# Mutating an antibody against ribosomal protein L41

The target is 60S ribosomal protein L41 from Ochrophyta: MQIFVGSNAYEVDPSTSVEALKLQIENAEFVPAHQICLMNGADELEEGTLETNGVEGDDALEMRMAVTSGMRKKWKKKRMRRLRRKRRKMRQRAR

The starting binder is an antibody Fv: VH: QVQLVQSGAEVKKPGASVKVSCKAFGYTFTYLSIHWVRQAPGQGLEWVGWIRPYNGKTNYAQKFQGRVTMTRDTSISTAYMELSRLRSDDTAVYYCARKKGYSSLMGIWGQGTMVTVSS VL: DIQMTQSPSSVSASVGDRVTIACRASESIYNYLNWYQQRPGKAPQLLIYAADNLESGVPSRFSGSGSGTDFTLTINSLQPEDFATYYCQQYYKRRATFGGGTKLEIK

The site centers on an acidic, mostly loop stretch of the target from E51 to D59, with M1 and P14 alongside. Binder residues are marked VH or VL and numbered sequentially along each chain. Every structure and outcome here comes from computation, not from an assay. Each candidate is made from, and compared with, the best design so far: the incumbent.

1. VH K99 forms a salt bridge with target D59, rests against D58 and hydrogen-bonds to the G57 backbone. Does VH K99->G enhance binding? No, predicted binding falls. The candidate cannot be placed confidently, but glycine has no side chain to meet the acidic loop, which is the likely cost.

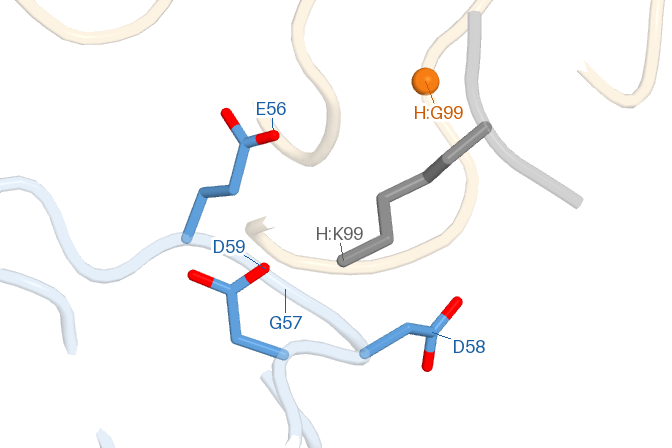
VH K99->G laid onto the incumbent's pose near target E56 to D59, with the old side chain gray, the new residue orange and target residues blue. Here and below, any dashes link polar atoms that lie close in one sampled model; the description keeps to bonds found in a majority of the models.

2. VH N55 hydrogen-bonds to target E51, and VL Y32 touches target G41. Do VH N55->R and VL Y32->H leave affinity intact? No, predicted affinity drops. No reliable bound structure emerges, and either mutation could be responsible.

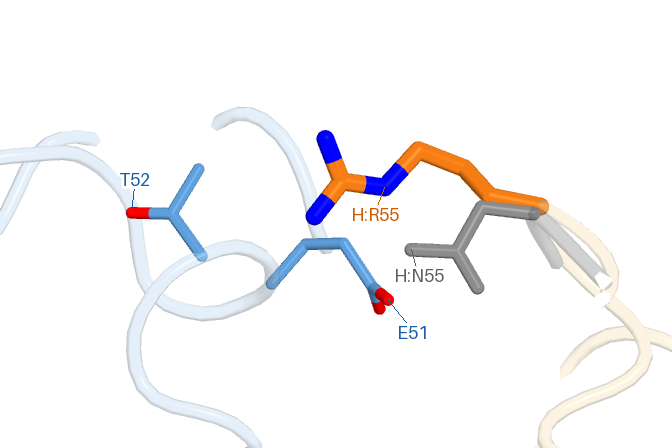
VH N55->R laid onto the incumbent's pose near target E51 and T52.

3. VH Y102 lies against target F4 and A60. Does VH Y102->P do anything to binding? Yes, it strengthens predicted binding, and this candidate becomes the incumbent. Proline keeps only the F4 contact, so contacts do not explain the gain. Its ring may steady the CDR-H3 loop.

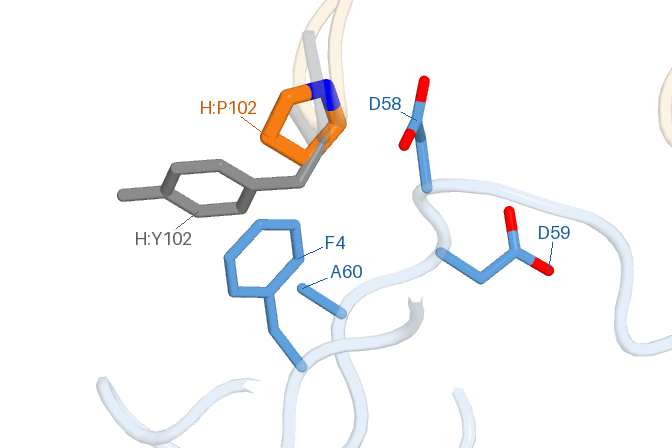
VH Y102->P with target F4, D58, D59 and A60.

4. VH R52 forms salt bridges with target E51 and E56 and hydrogen-bonds to the G54 and V55 backbone. Is VH R52->K at least as good as the incumbent? No, it is predicted to fall short, and its placement is uncertain. Lysine keeps the charge, so arginine's reach and broad hydrogen-bonding tip probably matter too.

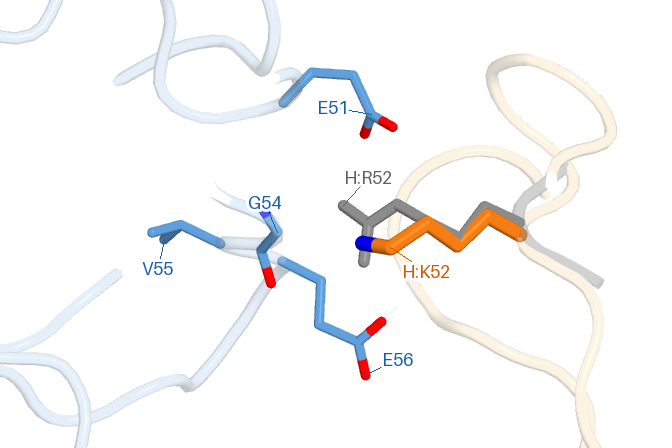
VH R52->K with target E51, G54, V55 and E56.

5. VH L32 touches target G57, while VH M106 has no consistent target contact. Do VH L32->Y and VH M106->G enhance binding? Yes, predicted binding improves, and both are kept. Tyrosine lies across target G57 and D58 and hydrogen-bonds to D58, while the glycine stays unengaged. VH K99 gains contact with target E56, and VH P102 loses target F4. A ring with a polar tip plausibly suits this loop, though the two mutations are not tested apart.

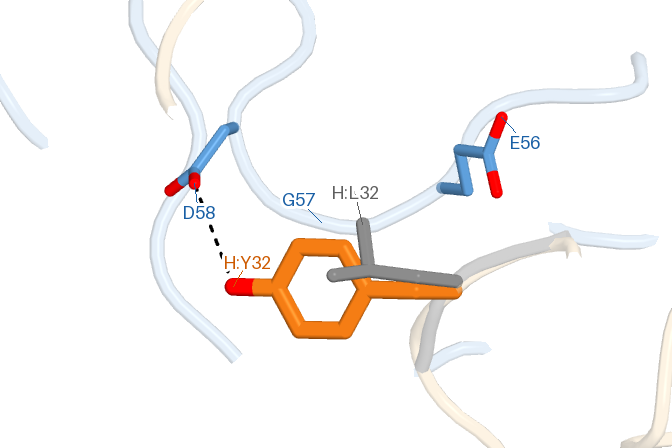
VH L32->Y with target E56, G57 and D58.

6. VH R52 now holds target E51 and the G54 and V55 backbone. Does VH R52->N leave affinity intact? No, computed affinity drops. Asparagine only grazes E51, and VH K99 loses its hydrogen bond to target G57. The new side chain is probably too short to span this stretch.

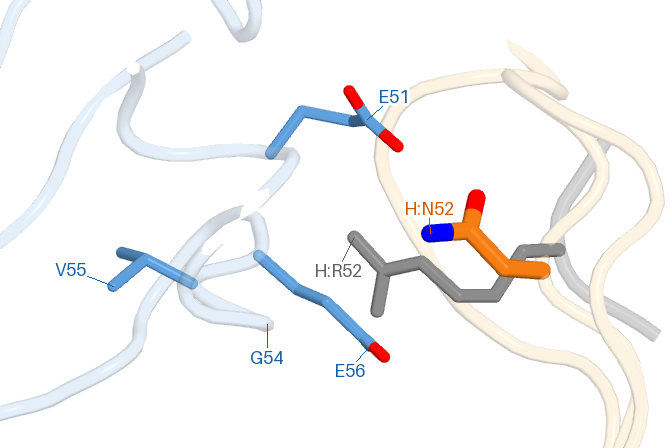
VH R52->N with target E51, G54, V55 and E56.

7. VH N55 still hydrogen-bonds to target E51. Does VH N55->S make any difference? Yes, modelled binding strengthens, giving a new incumbent. Serine keeps the hydrogen bond, and both it and VH R52 now press against E51. The smaller side chain may let that glutamate settle closer.

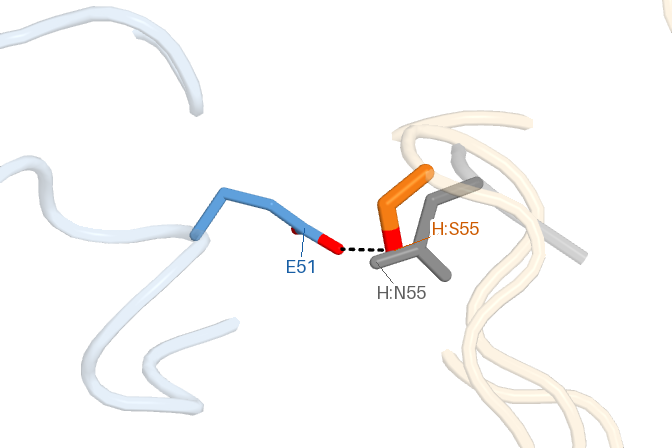
VH N55->S with target E51.

8. VH Y32 covers target G57 and D58, and VH Y54 rests on target P14 and E51. Can a candidate with VH Y32->W and VH Y54->R match the incumbent? No, it is predicted to fall far short, with no dependable bound arrangement. Tryptophan may crowd the loop, or arginine may fit target P14 poorly; the effects cannot be separated.

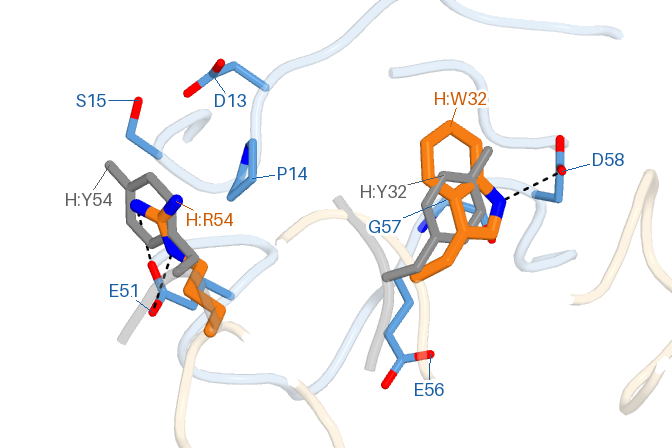
VH Y32->W and VH Y54->R with target D13 to S15, E51 and E56 to D58.

9. VH Y32 hydrogen-bonds to target D58, which VH P102 only brushes. Do VH Y32->D and VH P102->V enhance binding? No, predicted binding falls sharply, and the placement is unreliable. Aspartate probably repels the acidic loop, although losing proline may also contribute.

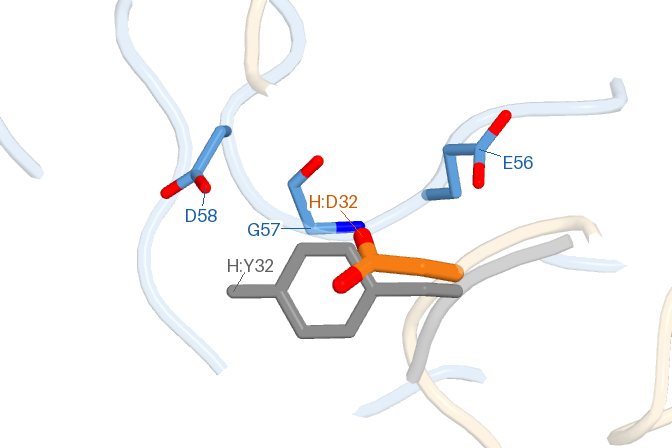
VH Y32->D laid onto the incumbent's pose near target E56, G57 and D58.

10. VH K100 makes no lasting contact with the target. Does VH K100->G leave affinity intact? Yes, predicted affinity is about the same, and the incumbent stays. Glycine finds no partner either, suggesting that a positive charge adds little unless it reaches the target.

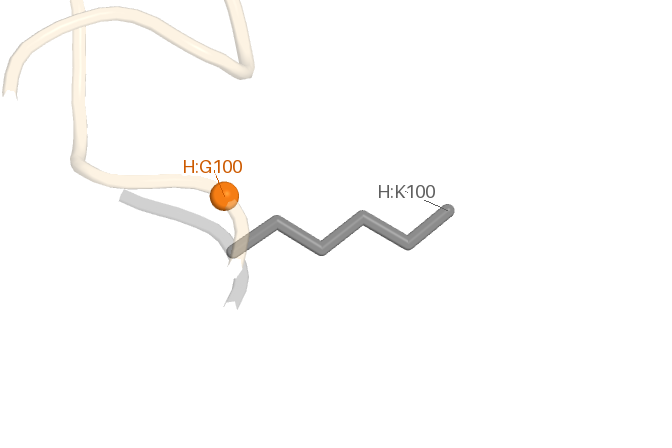
VH K100->G, with no target residue close enough to draw.

11. VH Y32 sits on target G57 and D58, while VH R52 engages target E51, G54 and V55. Do VH Y32->K and VH R52->Y do anything to binding? Not really: the pair is predicted to be neutral and is not kept. Lysine forms a salt bridge with target D58 and hydrogen-bonds to the G57 backbone, while tyrosine lies against target P14, E51 and E56. Other contacts shift too: VH Y54 gains a hydrogen bond to target D13, and VH K99 loses its bond to target G57. Gains and losses seem to cancel.

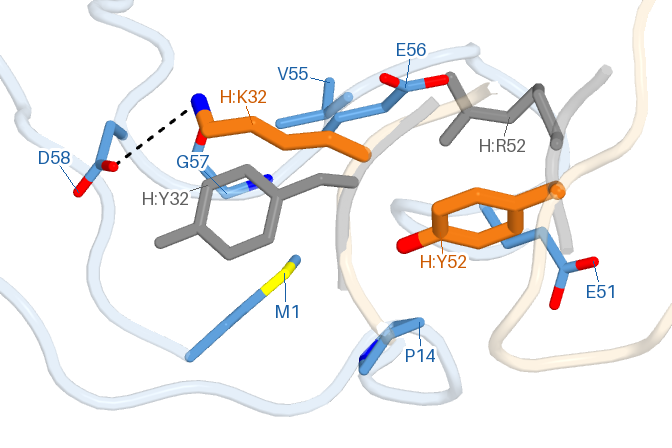
VH R52->Y and VH Y32->K with target M1, P14, E51 and V55 to D58.

12. VH S103 has no regular partner on the target. Is VH S103->G at least as good as the incumbent? Yes, it roughly matches it in prediction, without replacing it. Glycine is also unengaged, which probably explains the tolerance.

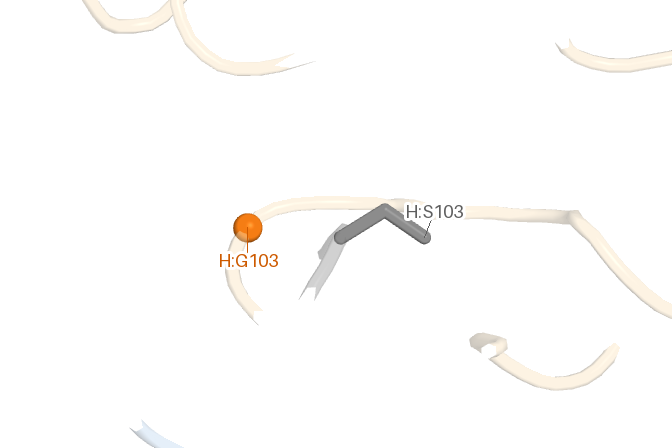
VH S103->G, with no target residue near enough to show.

13. VL R94 hydrogen-bonds to the backbone of target N53 and touches G54. Does VL R94->K enhance binding? No, predicted binding is essentially unaltered, so arginine stays. Lysine instead bonds to the G54 backbone and forms a salt bridge with target D59, apparently an even trade.

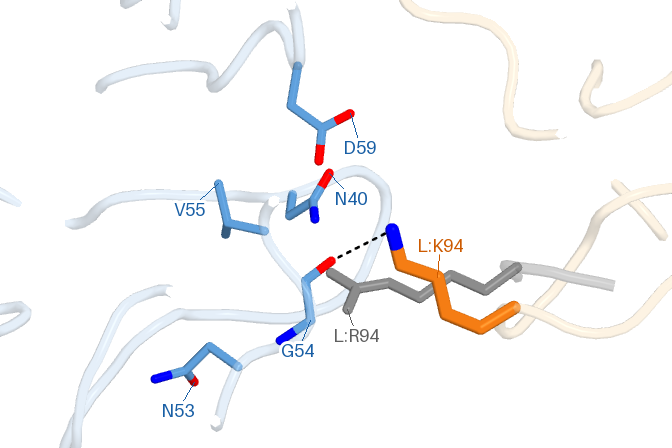
VL R94->K with target N40, N53, G54, V55 and D59.

14. VH Y32 hydrogen-bonds to target D58, and VH R52 pairs with target E51. Do VH Y32->R and VH R52->H leave affinity intact? No, predicted affinity drops steeply, and no trustworthy complex emerges. Histidine, shorter and mostly uncharged, may be a poor stand-in for arginine, but either mutation could cause the loss.

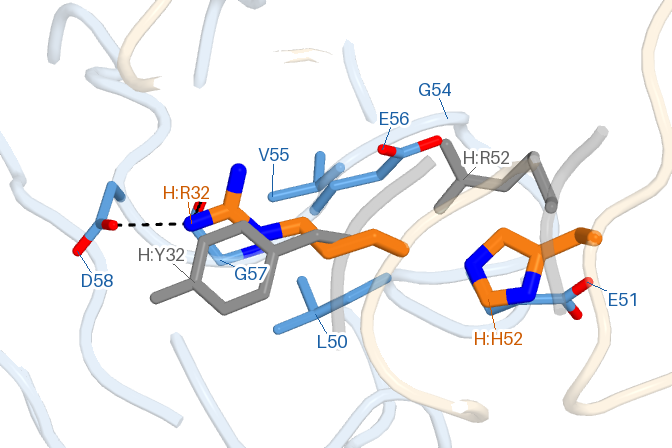
VH R52->H and VH Y32->R with target L50, E51 and G54 to D58.

15. The ring of VH Y32 lies over target G57 and D58. Does VH Y32->R alone do anything to binding? Yes, it greatly weakens predicted binding. Arginine still touches G57 and forms a salt bridge with D58, so the contacts do not explain so large a loss. Shape may matter more here than complementary charge.

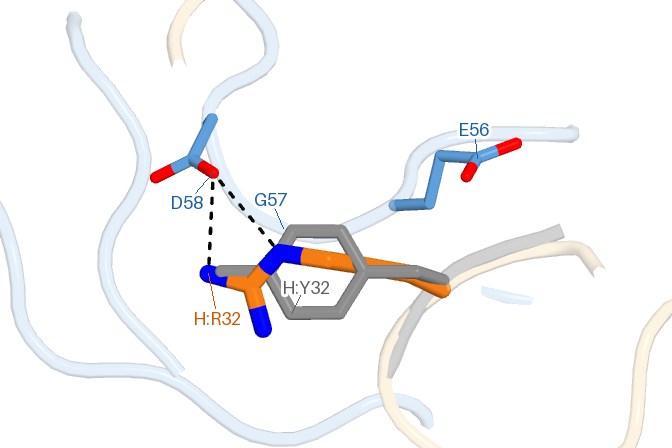
VH Y32->R with target E56, G57 and D58.

16. VL R94 reaches target N53 and G54. Does VL R94->T clear the bar set by the incumbent? No, its predicted binding falls short. Threonine makes no persistent target contact, and VH S33 loses a hydrogen bond to target E56. Since lysine is tolerated, this position probably needs length, positive charge or both.

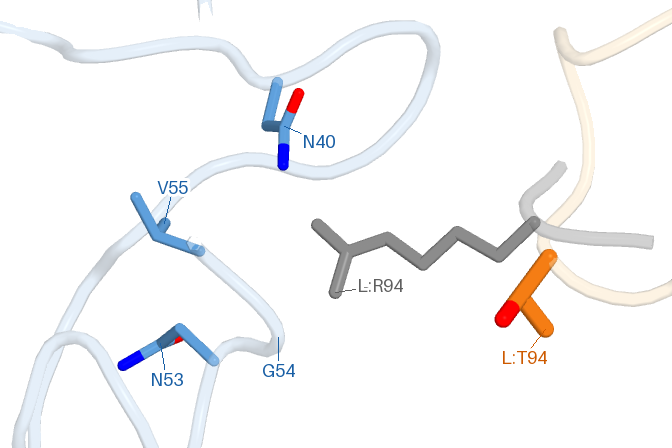
VL R94->T with target N40, N53, G54 and V55.

The best design is candidate 7, which carries VH L32->Y, VH N55->S, VH Y102->P and VH M106->G. Its interface is modelled with confidence, and it is predicted to bind far better than the start.

Its sequence is: VH: QVQLVQSGAEVKKPGASVKVSCKAFGYTFTYYSIHWVRQAPGQGLEWVGWIRPYSGKTNYAQKFQGRVTMTRDTSISTAYMELSRLRSDDTAVYYCARKKGPSSLGGIWGQGTMVTVSS VL: DIQMTQSPSSVSASVGDRVTIACRASESIYNYLNWYQQRPGKAPQLLIYAADNLESGVPSRFSGSGSGTDFTLTINSLQPEDFATYYCQQYYKRRATFGGGTKLEIK

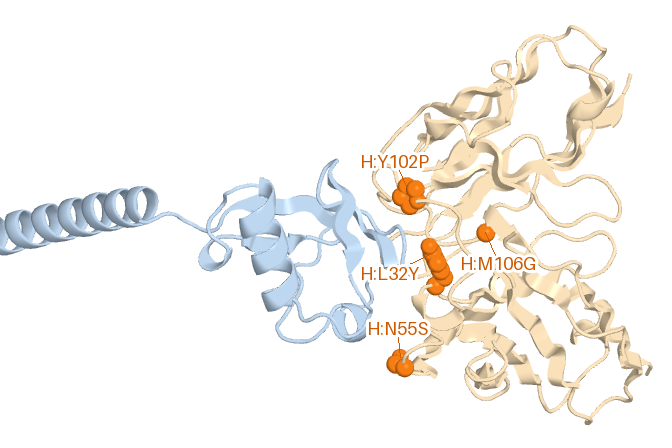
The final complex, with the target pale blue, the binder pale orange and side chains that differ from the start as orange spheres.

For this target, the predictions favor long, positive side chains that reach the acidic stretch and its backbone: arginine at VH 52 by target E51, lysine at VH 99 by target D59, and arginine or lysine at VL 94. They also favor a small hydrogen-bonding serine at VH 55, proline at VH 102, and tyrosine at VH 32, introduced together with glycine at VH 106. VH Y31 and VH Y54 cover target P14, and VH S33 hydrogen-bonds to target E56, though none of these is mutated alone. VH 100 and VH 103 each tolerate glycine.

The predictions argue against short side chains at VH 52, VH 99 or VL 94, and against choosing residues by charge alone: lysine at VH 52 loses ground, and arginine at VH 32 loses much more. Tryptophan and aspartate at VH 32 are suspect too, though each appears only alongside another mutation. Lysine at VH 32 with tyrosine at VH 52 is a comparable alternative in prediction, but is supported only as a pair.